Designing a minibinder against a PqqD family protein

The site on this PqqD family protein from an Oscillospiraceae bacterium posed a mixed chemical problem. Its strands and helices presented hydrophobic side chains among charged residues and polar backbone groups, so a binder had to cover greasy surface without leaving buried polar atoms unpaired. All structures and binding changes here came from a prediction model and its scoring of the interface, with nothing measured at the bench.

Target sequence: MKLKYEFTVREIMGEYALVPMGESALRLNGMIITNAVGALLCEKLREEAETDELVQAVLDEFEIDEETAKHDVGEFISYLRSAQLLTE

Starting minibinder, 92 residues: PSRRERYLEAVELLLPLLEGDEAEELREALENGSEREAKRAFIRLFFKYMRRRQREANGGYEPMVIAMQFVTKEEIEILRVAIEVDDELLAQ

Co-folded model of the target and the binder:
Amino acid sequence: MKLKYEFTVREIMGEYALVPMGESALRLNGMIITNAVGALLCEKLREEAETDELVQAVLDEFEIDEETAKHDVGEFISYLRSAQLLTE
Amino acid sequence: PSRRERYLEAVELLLPLLEGDEAEELREALENGSEREAKRAFIRLFFKYMRRRQREANGGYEPMVIAMQFVTKEEIEILRVAIEVDDELLAQ
Repeated sequence: MKLKYEFTVREIMGEYALVPMGESALRLNGMIITNAVGALLCEKLREEAETDELVQAVLDEFEIDEETAKHDVGEFISYLRSAQLLTE
Repeated sequence: PSRRERYLEAVELLLPLLEGDEAEELREALENGSEREAKRAFIRLFFKYMRRRQREANGGYEPMVIAMQFVTKEEIEILRVAIEVDDELLAQ
């Protein structure tokens, strides 16, 4: 899986906004605000990645227990799919 | 509209979304703070509101990985202004 659009990650006061390239691409009716962990996942999804690779990236970069990482990464991917932001 | 007009319109969109103490904090900053202080409060309180929406959508649970929340048309406009205001503050 890979993110469908190119984007810039904007950090604002500890929050992260994903800004799609080109103003016309901002047709997201979903939330485009995330945190540092979500920003890491989106950076990895600039190229093809699988769920296990994403979970491992979180475990490598953050002090998060494996079960929490699996659950939360899974929920994040589910959101991206429902918003039609992924190519598979 | 001018940058100032968009900022003030975004403040008007944000105020009804805030809890009473948050709205009072923003109004106090607008009335008695510097322009910089008011703009920082505007950005901070917008993100506090967005995090509260996420917690409510998750039954009060705040995940370690924040999924992208649903963003209404009004929230998108406030976010665009917040980005512009943050750019302005960084340039100072």

In the starting model, binder helix 3 lay against target I12, M13, E15 and I33, while D86 and D87 on binder helix 4 formed salt bridges with target R10. A loop and strand spanning binder positions 64 to 69 met target T34, N35, D72, F76 and Y79, among others. Each round mutated the current lead, meaning the best design up to that point. Residues below belong to the binder unless marked as the target's.

Round 1. M to G at position 64 was inferior by the score, so the starting design stayed. The loop methionine had rested against target I64 and made backbone hydrogen bonds with target N35 and D72, whereas glycine only grazed target D72. Nearby I66 also lost its backbone hydrogen bonds to target T34 and N35. Removing the side chain and freeing the backbone may have loosened this particular arrangement of the loop.

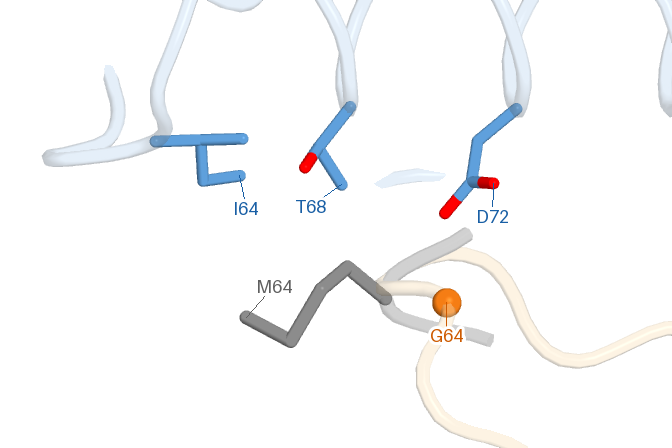
M to G at position 64, with the old side chain in gray, the new residue in orange and target I64, T68 and D72 in blue. Each close-up shows one of several predicted models, with close polar atoms joined by dashes; some don't hold up in repeat predictions, and the text doesn't count them.

Round 2. A to E at position 67, V to A at position 71 and A to I at position 82 were together superior by the score, and all three entered the current lead. On helix 4, I82 reached target I12, where alanine had made no steady contact. Strand position 67 gave up its packing against target F76 and Y79, and loop position 71 traded a faint contact with target M31 for one with target N29. The added hydrophobic contact at 82 was a plausible source of the gain, but no mutation was tested separately.

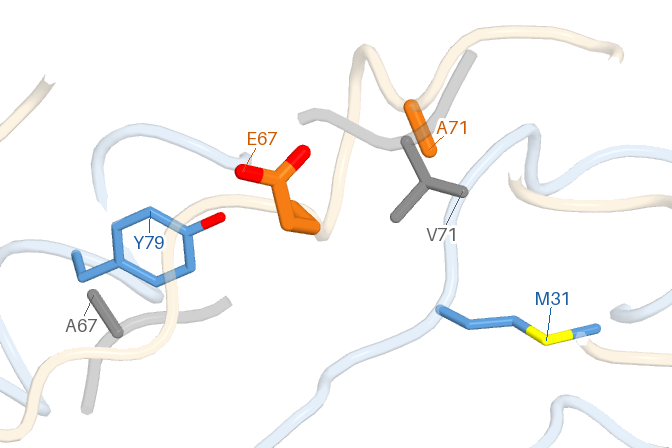
A to E at position 67 and V to A at position 71, with the old binder overlaid on the new pose near target M31 and Y79.

Round 3. I to M at position 83 left the score about level and was not kept. Isoleucine on helix 4 had leaned on target R10. Methionine retained that contact, added a backbone hydrogen bond there and reached target V19 and M31. The cost of ordering a more flexible side chain may have offset the wider coverage.

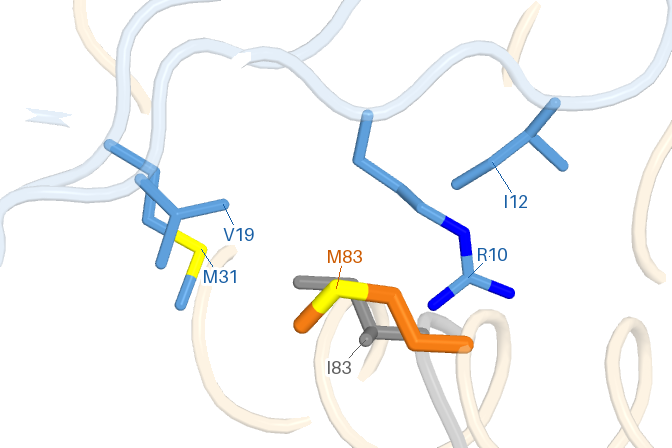
I to M at position 83 among target R10, I12, V19 and M31.

Round 4. With F to Y at position 47, the design was inferior by the score, and phenylalanine stayed. Both rings reached from helix 3 to target I12, E15 and I33, so packing alone did not explain the loss. The added hydroxyl may have been costly to bury beside the isoleucines. Binder E67 also came close to target E15, a possible source of repulsion.

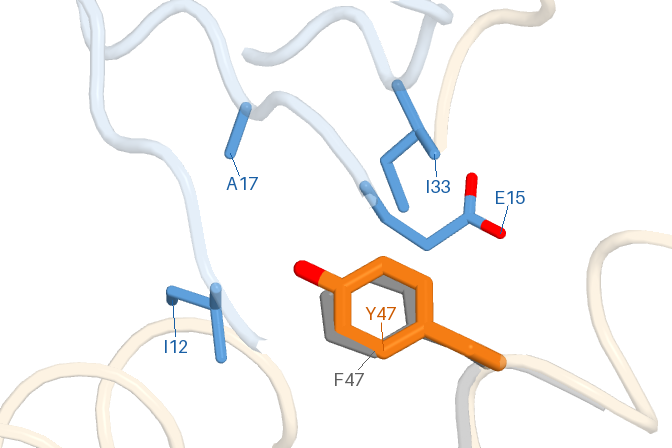
F to Y at position 47 beside target I12, E15, A17 and I33.

Round 5. M to Q at position 68, I to T at position 76 and L to M at position 79 roughly tied with the current lead and were set aside. On the strand, M68 had contacted target I32, Y79 and L80, while glutamine lay against target F76 and Y79. On helix 4, position 76 moved from target M31 to target G30, and M79 covered target M31 and I33 as leucine had. The mutations could have been individually neutral or could have cancelled out.

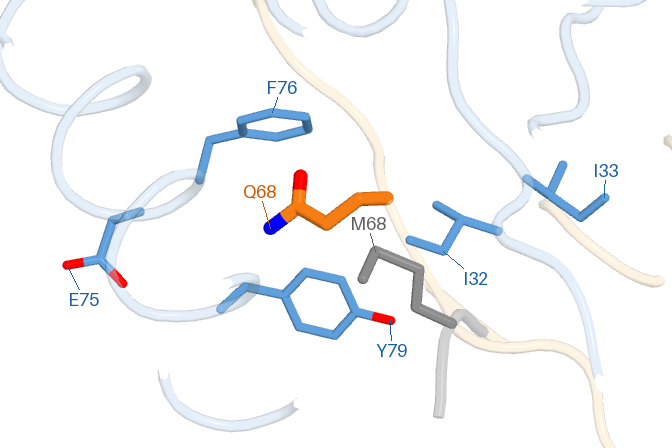
M to Q at position 68, with the old binder overlaid on the new pose near target I32, F76 and Y79.

Round 6. R to Q at position 40 made no real difference to the score, and the current lead stood. Arginine on helix 3 had only brushed target M13, and glutamine settled more fully against it. Neither the positive charge nor the closer packing seemed to matter much here.

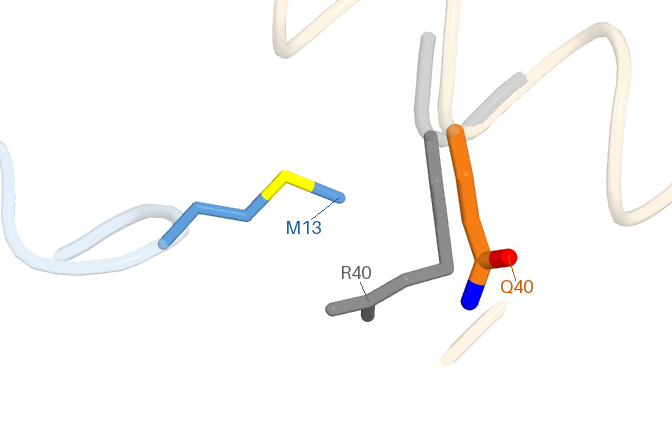
R to Q at position 40 next to target M13.

Round 7. Combining E to I at position 67, M to F at position 68 and I to R at position 82 gave a design far inferior by the score, which was discarded. Previously M68 had packed against target I32, Y79 and L80, I82 had met target I12, and E67 had lacked a steady partner. The variant could not be placed reliably, so its contacts were unknown. A charge beside target I12 or a rigid ring at 68 could have been disruptive, but the effects could not be separated.

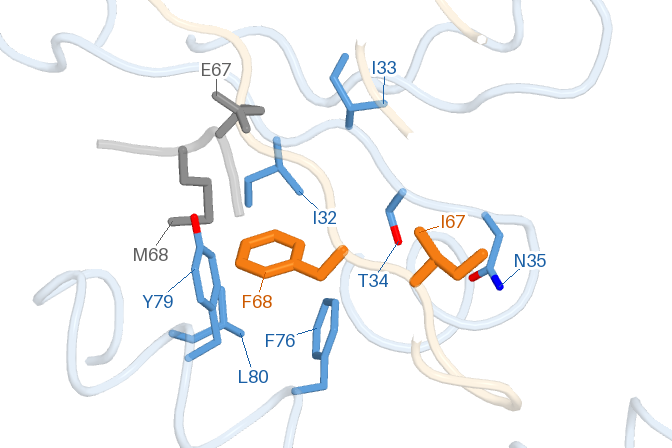
M to F at position 68 and E to I at position 67, shown with target I32, N35, F76, Y79 and L80.

Round 8. F to N at position 47 proved far inferior by the score and was dropped. Phenylalanine had covered target I12, E15 and I33, and with asparagine the model found no trustworthy arrangement of the complex. This single mutation implicated position 47 directly. A small polar amide probably could not replace the ring's broad nonpolar surface.

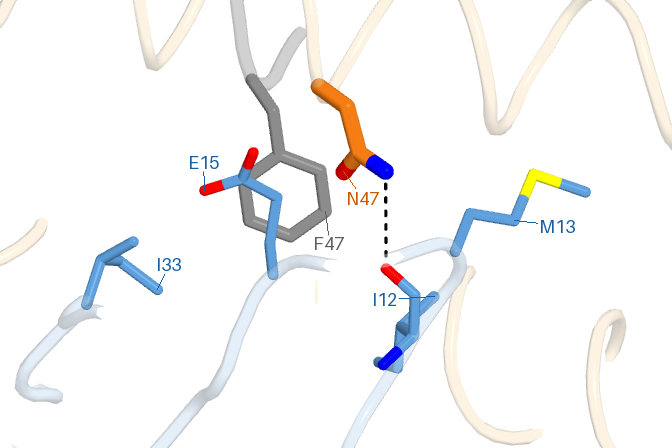
F to N at position 47, shown with target I12, M13, E15 and I33.

Round 9. I to M at position 43, F to M at position 47 and R to F at position 80 came out inferior by the score, and none was retained. Position 43 on helix 3 still met target M13, and F80 on helix 4 packed against target M31, which arginine had scarcely reached. M47 kept target I12 and E15 but lost target I33. A preference for phenylalanine at 47 would fit rounds 4 and 8, although the other mutations could have contributed.

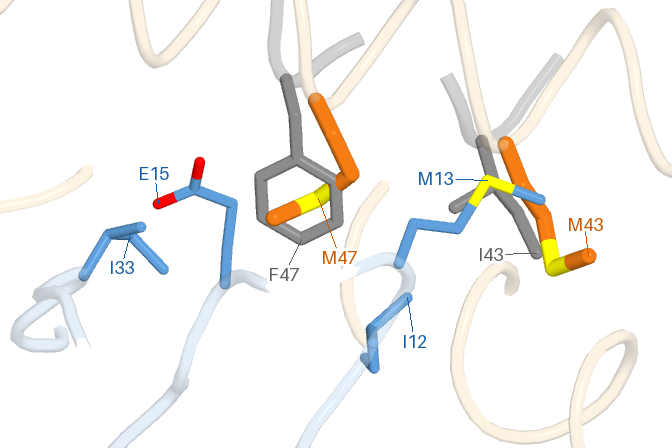
F to M at position 47 and I to M at position 43 near target I12, M13, E15 and I33.

Round 10. After L to I at position 79, the score was essentially unchanged, so leucine remained. Both isomers reached from helix 4 to target M31 and I33. This patch apparently accepted either branching pattern in a nonpolar side chain of that size.

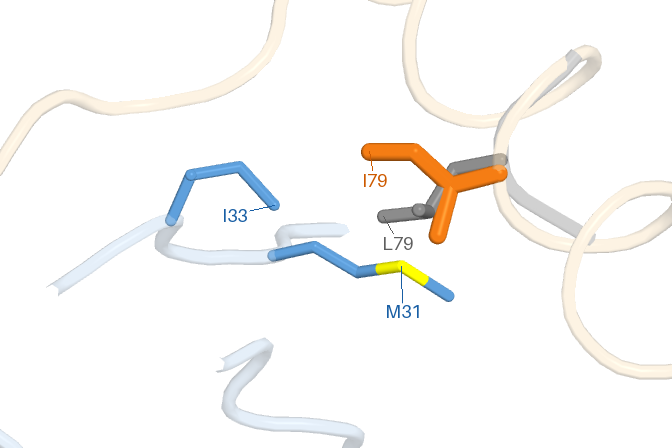
L to I at position 79 beside target M31 and I33.

Round 11. E to P at position 67 scored on a par with the current lead and was not adopted. Proline packed against target Y79, where glutamate had held no steady contact. M64 and V65 gained contacts with target V37 and F76 respectively, while F47 lost target I33. These shifts may have balanced out.

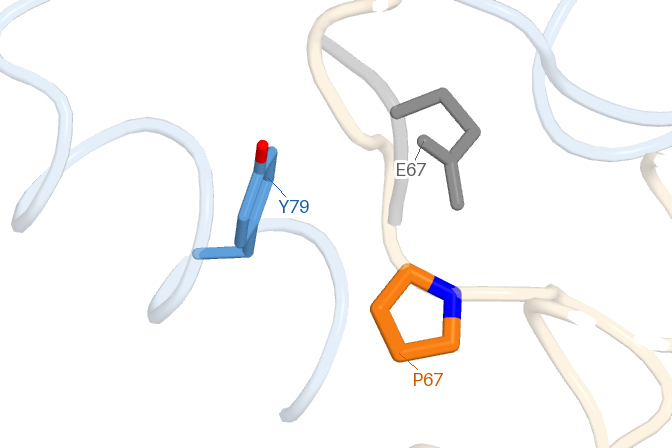
E to P at position 67, with the old binder overlaid on the new pose near target Y79.

Round 12. V to Y at position 65, I to L at position 66 and I to W at position 82 were far inferior by the score and went no further. Neither loop position 65 nor strand position 66 had a steady contact in the current lead. Y65 now met target E75, F76 and Y79, L66 paired its backbone with target I33, and W82 covered target I12 and A17. Meanwhile I43 left target M13 and D86 left target I12. The bulky rings may have displaced neighbouring packing, but the contacts did not explain so large a loss.

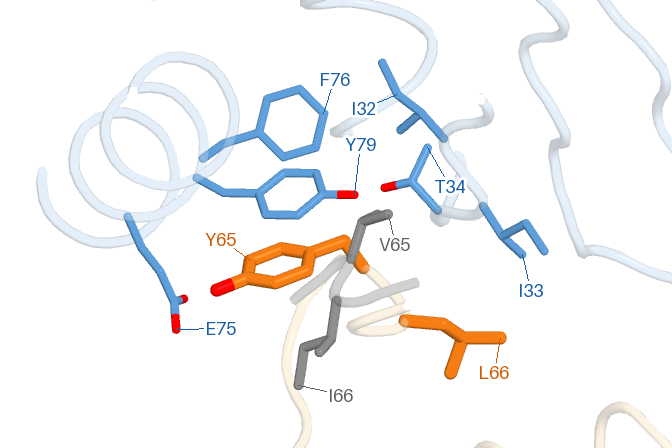
V to Y at position 65 and I to L at position 66 near target I33, E75, F76 and Y79.

Round 13. R to L at position 40, P to A at position 63 and M to G at position 64 produced a design superior by the score, which became the current lead. L40 skimmed target M13 as arginine had, and A63 added a light touch on target E75 to proline's on target D72. G64 gave up methionine's packing against target E75 and only grazed target D72, while M68 exchanged target L80 for target T34. These sparse contacts did not explain the gain. Glycine alone had been unfavorable in round 1, so its effect may have depended on its neighbours, or the other mutations may have outweighed it.

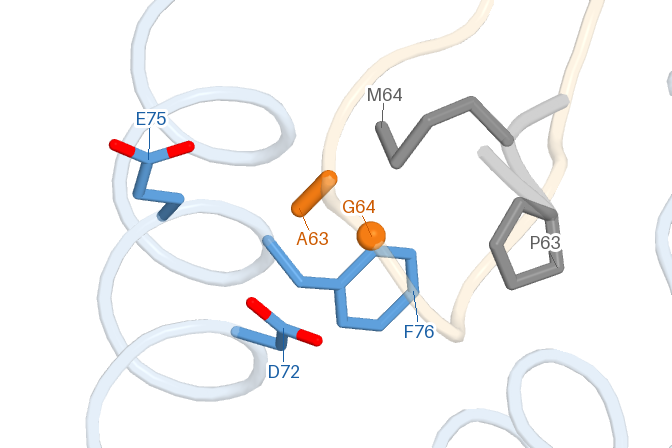
M to G at position 64 and P to A at position 63, with the old binder overlaid on the new pose near target D72, E75 and F76.

Round 14. L to V at position 90 was neutral by the score and was left out. Leucine, near the end of helix 4, had only just reached target R10, and the shorter valine had no consistent partner. That marginal contact seemed dispensable.

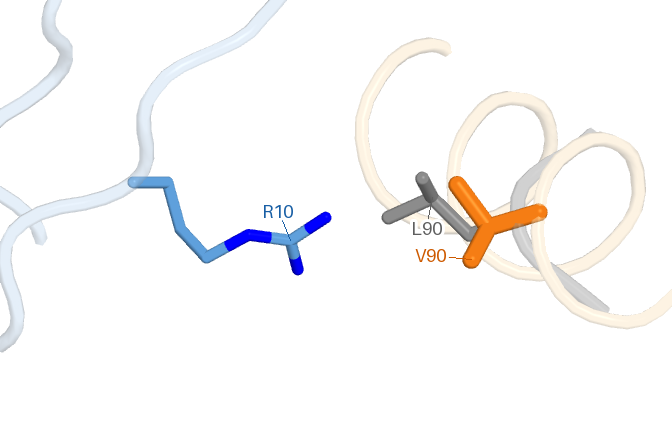
L to V at position 90 near target R10.

Round 15. With R to K at position 51, A to I at position 71 and L to R at position 79, the variant was far inferior by the score, and the current lead held. R51 on helix 3 had formed a salt bridge with target E15, A71 had paired its backbone with target M31, and L79 had covered target M31 and I33. No dependable pose emerged for the variant. Arginine on that hydrophobic patch was a reasonable suspect, since nonpolar replacements had been tolerated, but crowding at 71 or shorter reach at 51 remained possible.

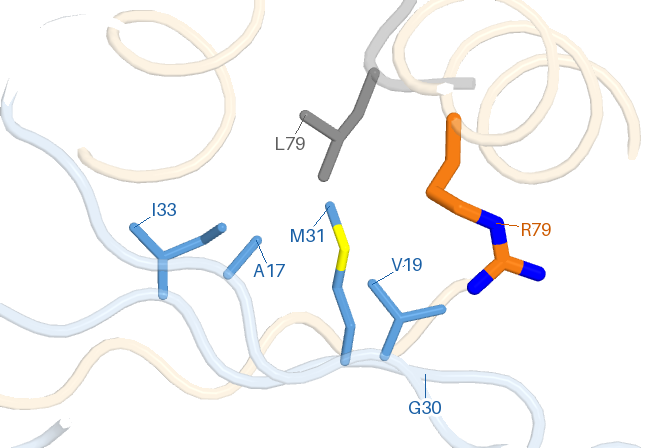
L to R at position 79, shown with target A17, V19, M31 and I33.

Round 16. F to K at position 47, R to F at position 51 and D to E at position 87 ranked far inferior by the score and were rejected. The original residues had supplied packing against target I12, E15 and I33, plus salt bridges to target E15 and R10. The new complex was too uncertain to interpret. Losing the ring at 47 fitted the earlier losses there, though removing one salt bridge partner and lengthening another could also have mattered.

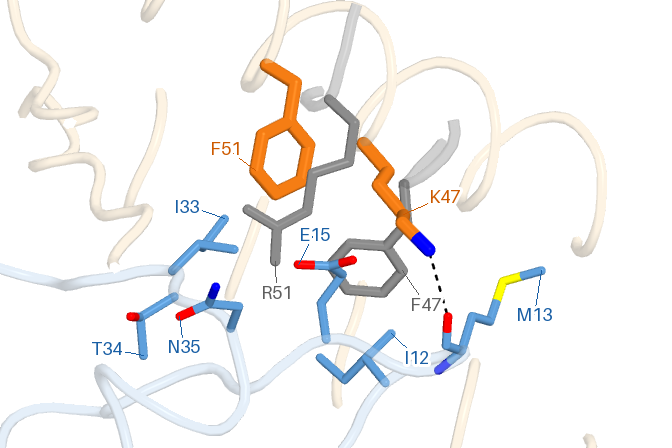
F to K at position 47 and R to F at position 51, shown with target I12, M13, E15 and I33.

Round 17. E to L at position 67 turned out inferior by the score, so glutamate was kept. In the current lead, E67 lay against target N35 and made backbone hydrogen bonds with target T34 and N35. Leucine preserved all of this, although M68 lost its contact with target T34. The contacts gave little explanation, but leucine may have been less suited to these polar neighbours.

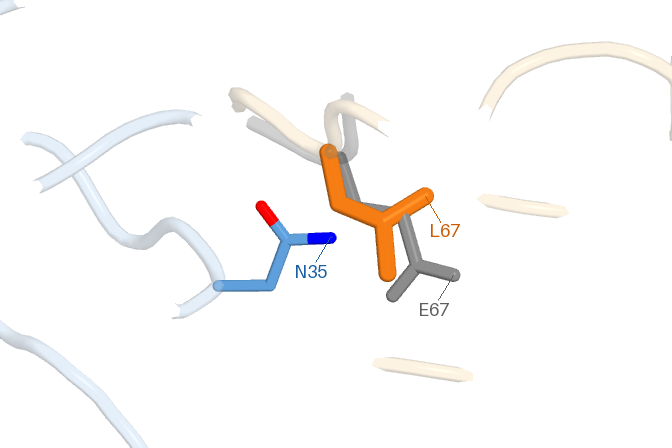
E to L at position 67 beside target N35.

Round 18. I to T at position 76 was superior by the score and was carried forward. Threonine on helix 4 kept isoleucine's packing against target G30 and M31 and added a hydrogen bond to the backbone of target M31. Elsewhere I83 gained target M31, while F47 lost target I33 and M68 lost target T34. The hydroxyl probably helped by satisfying a backbone group on the target loop. The same mutation had brought no net gain in round 5, where it came with two others in an earlier design.

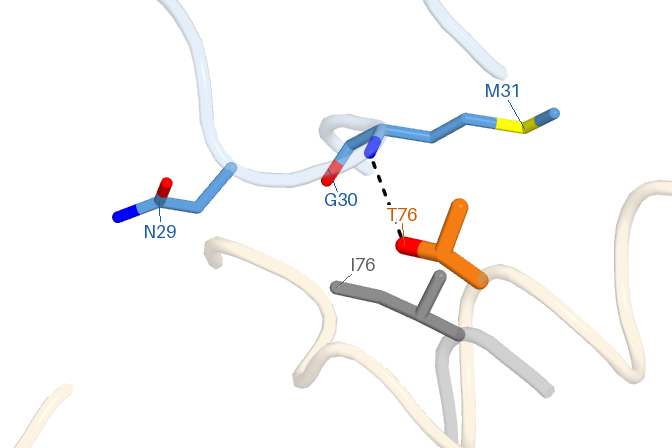
I to T at position 76 beside target N29, G30 and M31.

The design from round 18 was the best overall, far superior to the start by the score and with a confidently predicted interface. It carried L40, A63, G64, E67, A71, T76 and I82.

Final sequence: PSRRERYLEAVELLLPLLEGDEAEELREALENGSEREAKLAFIRLFFKYMRRRQREANGGYEAGVIEMQFATKEETEILRVIIEVDDELLAQ

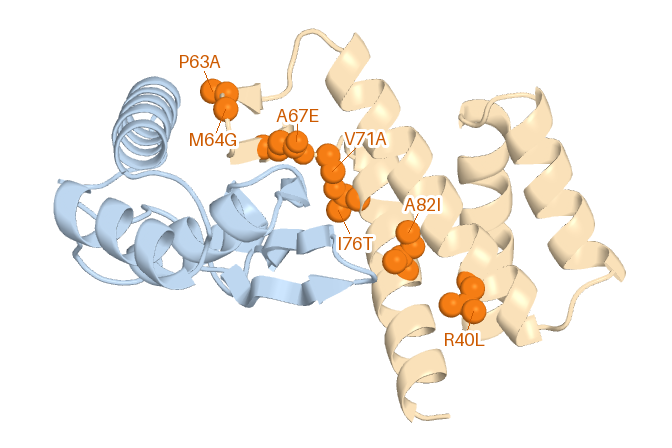
The whole final complex, with the target in pale blue, the binder in pale orange and the side chains that differ from the start as orange spheres.

For this target, the predictions favored hydrophobic cover over target I12, M13, M31 and I33, supplied by binder I43, F47, M50, L79, I82 and I83. Phenylalanine at 47 was the clearest preference, since even tyrosine fell short. Position 79 accepted leucine or isoleucine, and isoleucine at 82 arrived in a favorable combination. Around this patch, R51 paired with target E15, and D86 and D87 with target R10, although those charges were never tested singly.

The predictions also favored partners for the target's backbone. E67, Q69 and A71 paired backbone to backbone with target N35, I33 and M31 respectively, and the small hydroxyl side chain of T76 added a bond to target M31. Alongside them, Y61, I66, M68 and F70 covered the nonpolar surface formed by target I32, V37, L41, F76 and Y79. Positions 40 and 90 appeared to have room for variation.

The changes to avoid, for predicted binding, were replacing the phenylalanine at 47 and putting leucine at 67. Arginine at 79 or 82 and large aromatics at 65 and 82 were also suspect, though only on the evidence of combined mutations. Overall, the predictions favored well-fitted nonpolar side chains on the greasy patches, with polar groups placed where the target offered a charge or a backbone partner.